# Designing a minibinder for ribosomal protein bS20

The target is small ribosomal subunit protein bS20 from Myxococcia.

Target sequence: MAHHKQAEKRNRQSQRRALRNKSVRTGVRTAIKKLRQALARAKPEEVQGLLRQAIRMLDRAHSKGVLTRRAASRRISQVARAAAAATRAKS

Starting binder sequence: DDDDDVDYFAVLIAILQIIVEVLERQPPSKELSELIKALKRLIRILASAGFDDGDDAVDAAIDEAMRAARRYGGNSDFIRALYELIRAFLRYRR

The predicted pose of the binder on its target:
């Protein structure tokens, strides 16, 4: 009986953490989306505030331990290199 | 559905790319050109991070970007955001 109570408590804590972690990840994605939208609209005052917000969300997401590191990093690195190459070709 | 995964380096690079795009819209100067070049190099090196020699190359690229940012000037809100982003990354690393 005691093991069932501990398992139920641990399960509820795990569910709350998962919801929080999803919320933090969503907030990071939203901040980046808002930044890109503000750039497309050429609104420099809005971009300044959104940059600071995105940086704070990144730092918060790191402190919460909700960001991945290596496998996704390699795939995104390939996309980032392609985007950087495209920008260089335009100049 | 696991589309929710967010990679730290992906977000870092996205923010750096946005800072570069903003800087590319500023009045041109030698100092600005050098800063943009340094930031693009930092982005390329971060994109390859996770390979054997990434940490040393990242440190050198950060130093170059920070020196170029100081030469360009510290008055821009976007340069201030760059410093904040670099400080956040240094906390992430260790």
């Amino acid at each position: 009986m005691a093991h069932h109570k501990q398992a139920e408590k641990r399960n509820r804590q795990s569910q709350r953490r998962a919801l929080r972690n999803k919320s933090v990840r969503t907030g990071v994605r939203t901040a980046i989306k808002k930044l890109r939208q503000a750039l497309a609209r050429a609104k420099p005052e809005e971009v300044q505030g959104l940059l600071r917000q995105a940086i704070r969300m990144l730092d918060r997401a790191h402190s919460k331990g909700v960001l991945t590191r290596r496998a996704a990093s390699r795939r995104i690195s390939q996309v980032a290199r392609a985007a950087a190459a495209a920008t260089r070709a335009k100049s | 559905d696991d589309d929710d995964d967010v990679d730290y380096f992906a977000v870092l690079i996205a923010i750096l790319q946005i800072i570069v795009e903003v800087l590319e819209r500023q009045p041109p100067s030698k100092e600005l050109s050098e800063l943009i070049k340094a930031l693009k190099r930092l982005i390329r090196i971060l994109a390859s991070a996770g390979f054997d020699d990434g940490d040393d190359a990242v440190d050198a690229a950060i130093d170059e970007a920070m020196r170029a940012a100081r030469r360009y000037g510290g008055n821009s809100d976007f340069i201030r955001a760059l410093y904040e982003l670099i400080r956040a990354f240094l906390r992430y690393r260790r």

All structures and outcomes here come from a structure prediction model, and none has been tested experimentally.

## 1. I15L/R91G

With the binder changes I15L/R91G, predicted binding is weaker than for the starting design, which remains the running best. L15, in the first helix, keeps isoleucine's contacts with target A54 and I55 but loses I32. In the fourth helix, G91 gives up the salt bridge to target D59. Either loss could contribute.

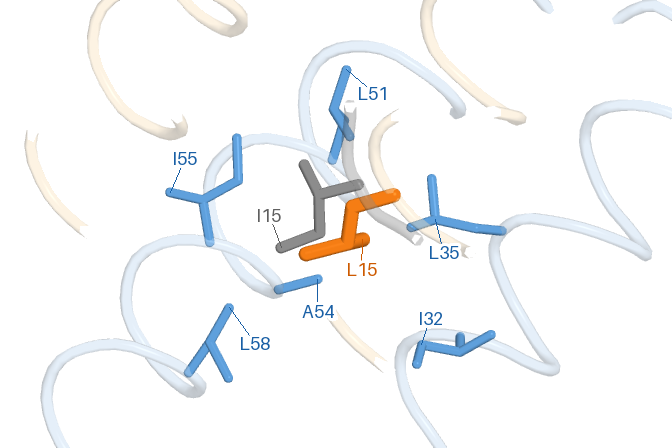
I15L beside target I32, A54 and I55, with the old side chain gray, the new one orange and target residues blue. These views use one predicted model apiece and draw its polar contacts as dashes; a bond that most other predictions lack is treated as absent in the text.

## 2. A47I/L85Q/R91H

A47I/L85Q/R91H is predicted to destabilize the complex greatly, leaving no reliable binding mode. Binder A47 only grazes the target, but L85 rests on target I55 and R91 pairs with D59. Polar glutamine and shorter, mostly neutral histidine are probably poor substitutes in these roles.

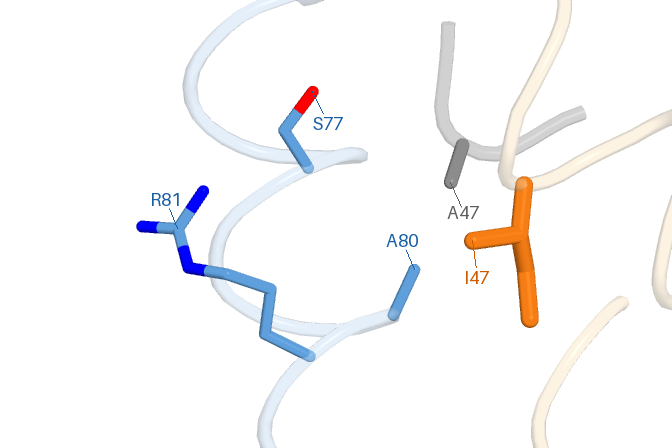
A47I near target S77, A80 and R81.

## 3. D7M/R91N/Y92N

Predicted binding is much weaker for D7M/R91N/Y92N, and the binder cannot be placed with confidence. Loop residue D7 originally touches target I76, while Y92 lies against target H62 and hydrogen-bonds to R69. Asparagine offers neither the charge of binder R91 nor the ring of Y92, which may undermine this end of the fourth helix.

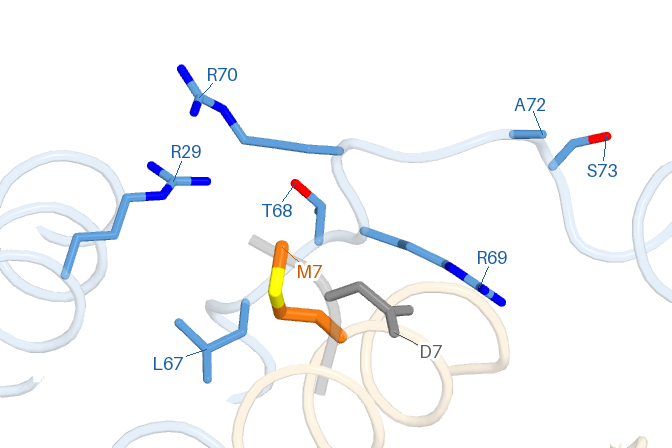
D7M near target T68, R69, R70 and S73.

## 4. K40P/R44K/A88Q

K40P/R44K/A88Q gives far weaker predicted binding and an uncertain pose. Binder K40 and R44, in the second helix, make no lasting target contact, but proline could disrupt that helix. Glutamine might also crowd the spot where binder A88 meets target D59.

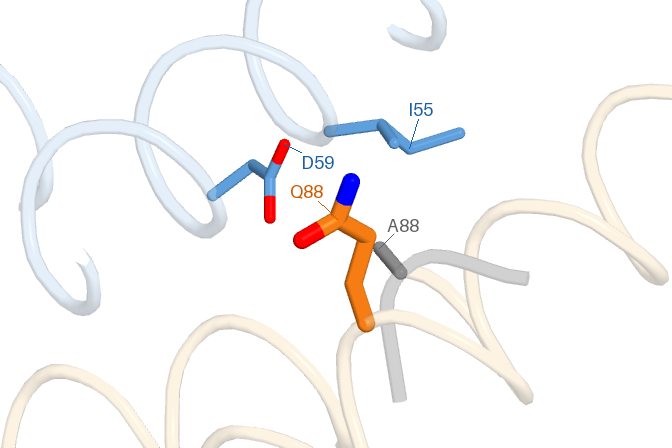
A88Q near target I55 and D59, overlaid on the earlier design's pose.

## 5. D4E/L46M

Although chemically conservative, D4E/L46M is predicted to destabilize the complex severely, and no dependable pose emerges. Binder D4 forms a salt bridge with target K22 and backbone hydrogen bonds to R25 and R29; L46 has no persistent contact. These contacts do not explain so large an effect.

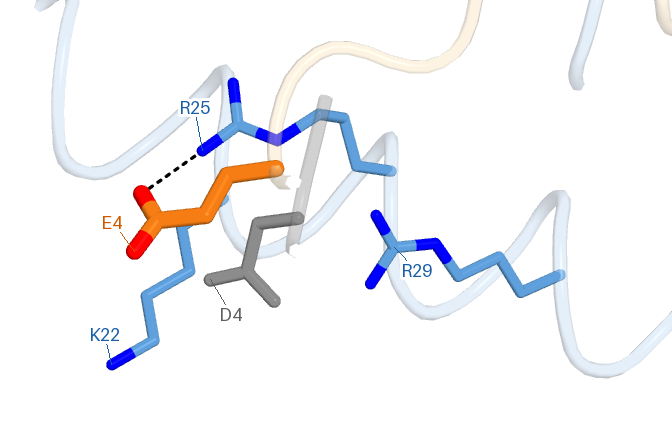
D4E near target K22, R25 and R29.

## 6. V6G/D7L/A88D

For V6G/D7L/A88D, predicted binding is much weaker, with no trustworthy placement. Binder V6 nestles against target R25, R29 and L67 and pairs its backbone with T68. Glycine removes that side chain and may loosen the loop. Meanwhile, binder position 7 loses its charge, and D88 could be repelled by target D59.

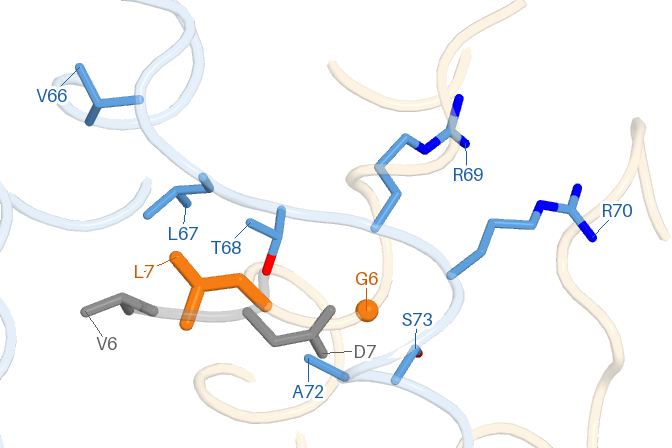
V6G/D7L near target L67, T68 and R70, overlaid on the earlier design's pose.

## 7. I15L/A81Q

I15L/A81Q makes predicted binding far weaker and leaves the pose unresolved. Binder I15 normally contacts target I32, A54 and I55, and A81, in the fourth helix, contacts L51. A second setback involving leucine suggests that isoleucine's shape matters, though neither variant isolates it.

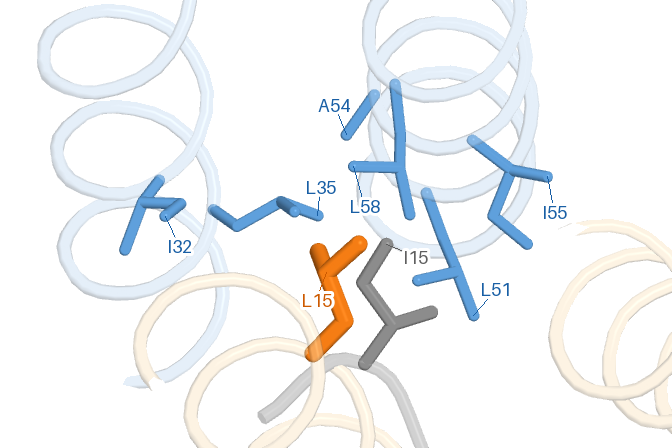
I15L among target I32, A54, I55 and L58.

## 8. I13F/A49L

The complex is predicted to be greatly destabilized by I13F/A49L, with no convincing arrangement of the chains. Neither binder I13, in the first helix, nor loop residue A49 contacts the target consistently, so the interface offers no explanation. The larger side chains might disturb the binder's own fold.

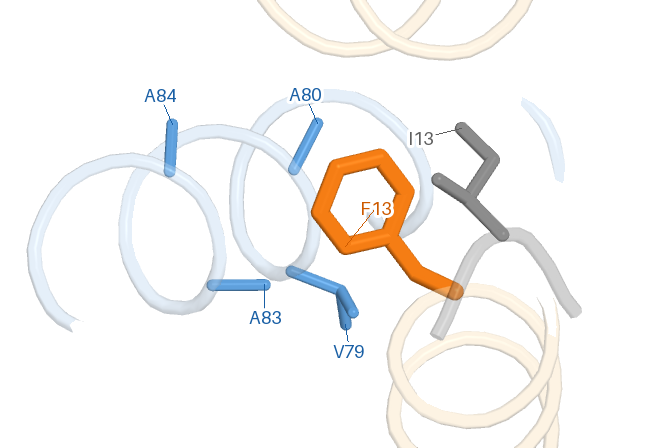
I13F near target V79, A80 and A83.

## 9. A10W/I18Y

A10W/I18Y yields much weaker predicted binding and no settled pose. In the binder's first helix, A10 brushes target I76 and I18 sits against L35 and L39. Large aromatic rings may not fit these spaces.

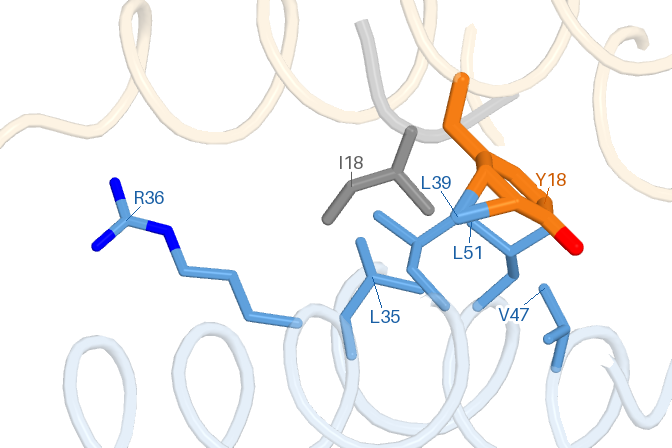
I18Y near target L35, R36 and L39.

## 10. D7E/A81Q

Predicted binding is stronger with D7E/A81Q, which becomes the running best. Binder E7 trades aspartate's contact with target I76 for a salt bridge to R75, plausibly through its longer reach. Q81 keeps target L51 and adds R52. Binder I18 also gains target R36, although E84 loses its salt bridge to R52. Glutamine at 81 is evidently tolerable here, but the credit cannot be divided.

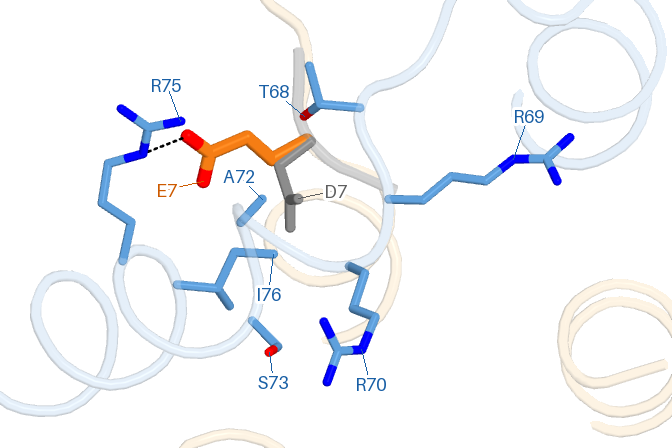
D7E near target R70, R75 and I76.

## 11. I18T/F78A

I18T/F78A is predicted to destabilize the new complex sharply, leaving its geometry uncertain. In the running best, binder I18 lies against target L35 and R36, and F78, in the fourth helix, against Q48. Both replacements remove hydrophobic bulk and probably leave gaps.

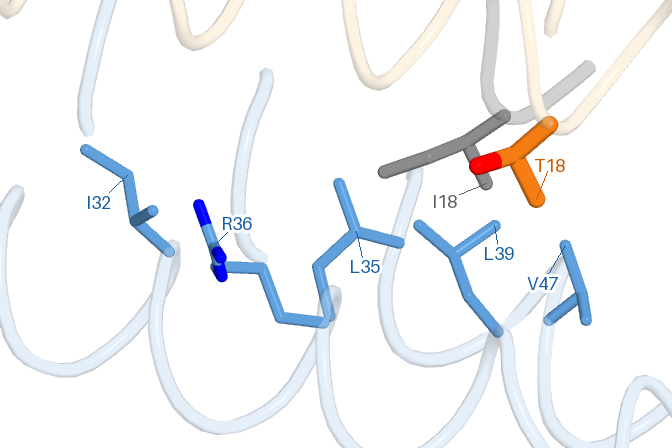
I18T near target L35, R36 and L39.

## 12. V6I/I18T

With V6I/I18T, predicted binding is again far weaker, without a reliable pose. Isoleucine may crowd the site that binder V6 occupies against target R25, R29 and L67. The recurrence of I18T hints that small, polar threonine suits the surface around target L35 poorly, but it is never tested alone.

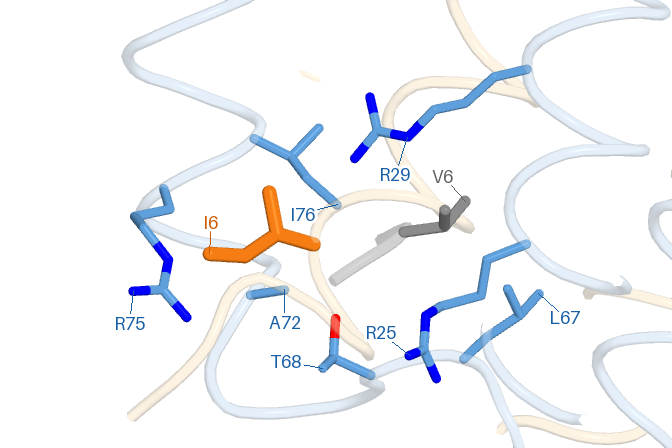
V6I near target R25, R29 and L67, overlaid on the earlier design's pose.

## 13. D3Q/Y8V

D3Q/Y8V leads to much weaker predicted binding and no credible placement. Binder D3 has no stable contact in the running best, whereas Y8, at the start of the first helix, spans target L58, H62 and L67 and pairs its backbone with T68. Valine could hardly cover that surface, making it the likelier cause.

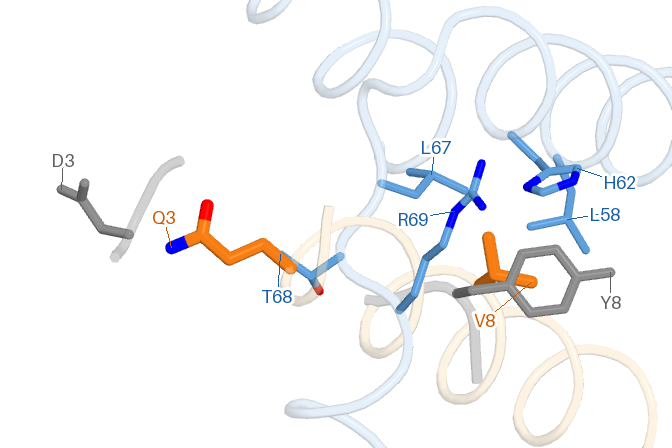
D3Q/Y8V with target L58, H62 and L67, overlaid on the earlier design's pose.

## 14. V11L/L12F/Y92M

V11L/L12F/Y92M is predicted to destabilize the complex considerably. Binder L11 retains valine's partners, target V28, I32 and L58; F12 presses more closely on L58; and M92 keeps H62 but loses R69. The binder shifts, with V6 losing target R29 and its backbone bond to T68, and Y8 losing H62. Extra bulk in the first helix may displace these anchors.

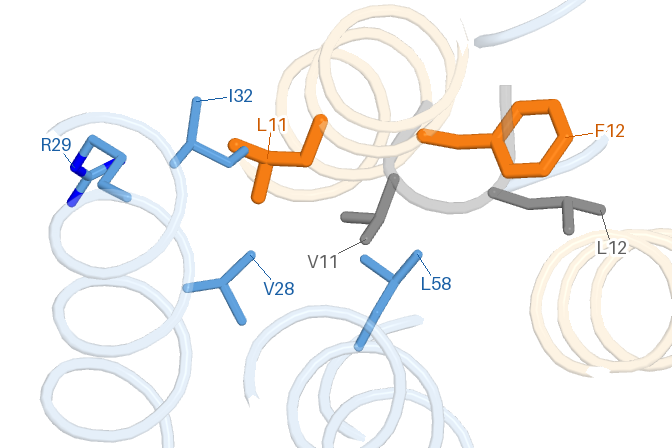
V11L/L12F near target V28, I32 and L58.

## 15. V11F/V22G

Predicted binding is far weaker for V11F/V22G, and no pose is well supported. Phenylalanine may overfill the site of binder V11 among target V28, I32 and L58. Binder V22 only skims target L39 and V47, but glycine could weaken the first helix.

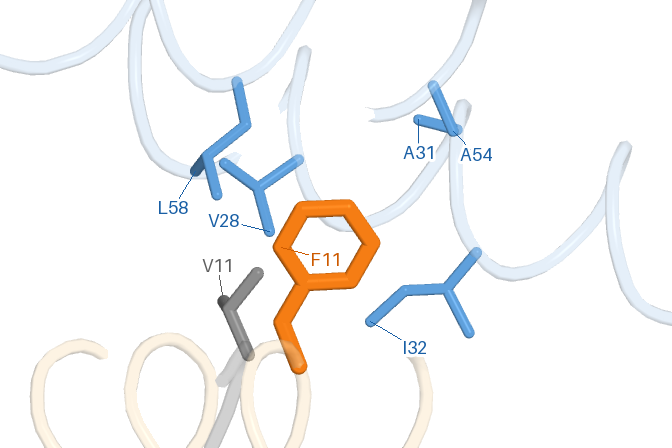
V11F near target V28, I32 and L58.

## 16. D4E/F9E/A14Q

D4E/F9E/A14Q is predicted to stabilize the complex and becomes the running best, retaining D7E/A81Q. At binder position 4, the backbone hydrogen bond moves from target R25 to R29. In the first helix, E9 exchanges phenylalanine's contact with target I76 for packing and a hydrogen bond to the backbone of R70. Q14 rests on target I32 and hydrogen-bonds to R36, both of which alanine scarcely reaches.

Binder E7 also gains a salt bridge to target R70, and Y92 a backbone hydrogen bond to R69. Long polar side chains appear to suit this arginine-rich rim, though no single change can take the credit. D4E, part of an earlier setback, is tolerated in this combination.

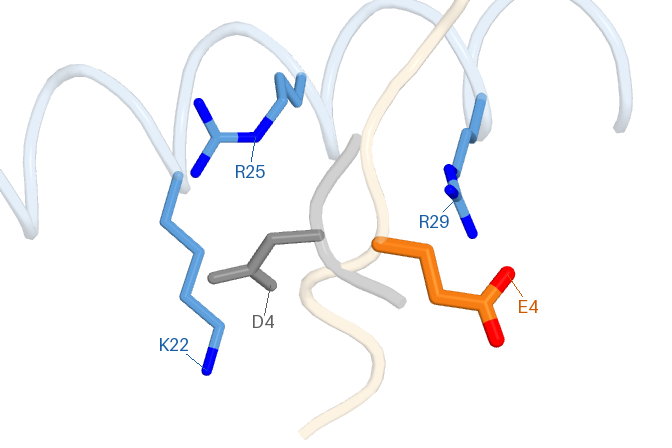
D4E beside target K22, R25 and R29.

## 17. D5R/Y92M

With D5R/Y92M, predicted binding is much weaker. Binder R5 keeps the backbone hydrogen bond to target R29 but brings positive charge to a basic surface. M92 touches target L58 and H62 while losing R69. Binder E9 gains a salt bridge to R69 but stops packing against R70, and D77 releases target Q48, whose backbone now bonds to binder Q81. The new contacts apparently fail to offset the losses.

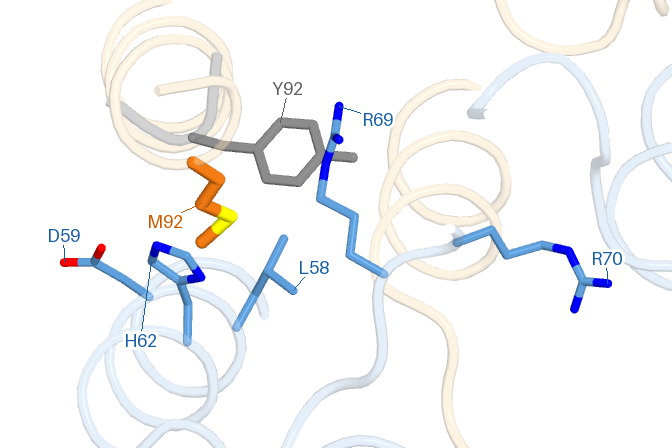
Y92M near target L58, H62 and R69.

## 18. D77V/Y92W

D77V/Y92W is predicted to destabilize the complex, so the running best stands. Binder V77, in the fourth helix, still touches target Q48 but lacks aspartate's hydrogen bond. W92 preserves packing against target H62 and R69 without the backbone hydrogen bond to R69, and binder E7 loses its salt bridge to R70. Retained packing seems insufficient to replace these polar interactions.

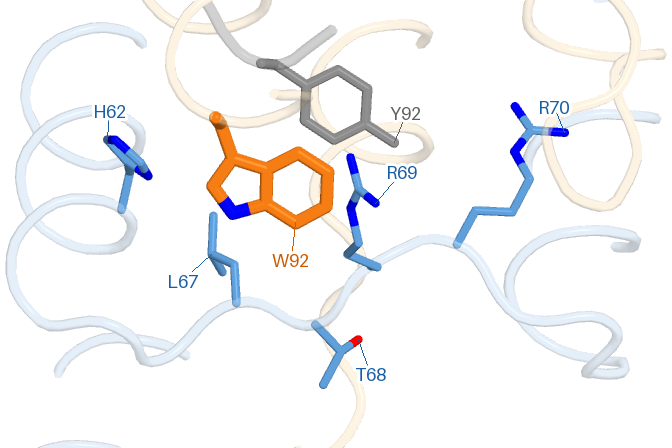
Y92W near target H62, R69 and R70.

## What the predictions favor

The best design overall is variant 16, carrying D4E/D7E/F9E/A14Q/A81Q. Its interface is confidently modelled, and its predicted binding is much stronger than that of the starting design.

Final binder sequence: DDDEDVEYEAVLIQILQIIVEVLERQPPSKELSELIKALKRLIRILASAGFDDGDDAVDAAIDEAMRAARRYGGNSDFIRQLYELIRAFLRYRR

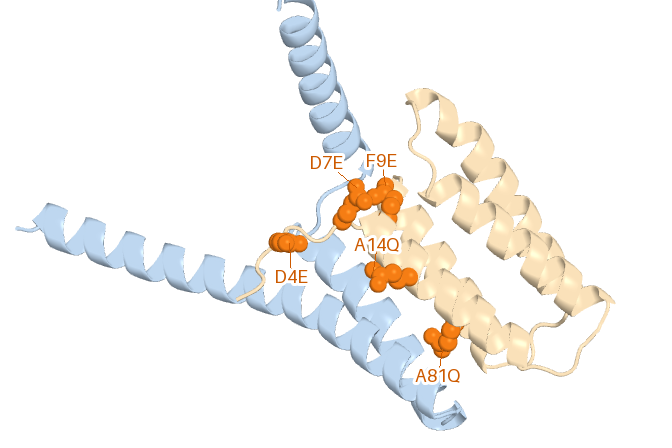
The final complex, with the target pale blue, the binder pale orange and side chains that differ from the start as orange spheres.

Because every variant combines changes, preferences at individual positions are inferences. The predictions favor a closely fitted aliphatic core, with binder V11, I15, I18 and L85 covering target V28, I32, L35, L39, I55 and L58. Binder V6 and Y8 anchor the backbone beside target T68, while the rings of Y8 and Y92 meet H62.

Around this core, the basic target favors acidic and long polar side chains: binder E7 and E9 at target R70, Q14 at R36, and Q81 at L51 and R52. Binder D77 supplies a hydrogen bond to target Q48. Acidic target D59 instead suits a positive partner, binder R91, with small A88 nearby.

The predictions argue against enlarging binder position 11, reshaping 15 or 18, replacing either anchoring tyrosine, adding positive charge to the acidic N-terminal loop, and putting proline or glycine into the helices.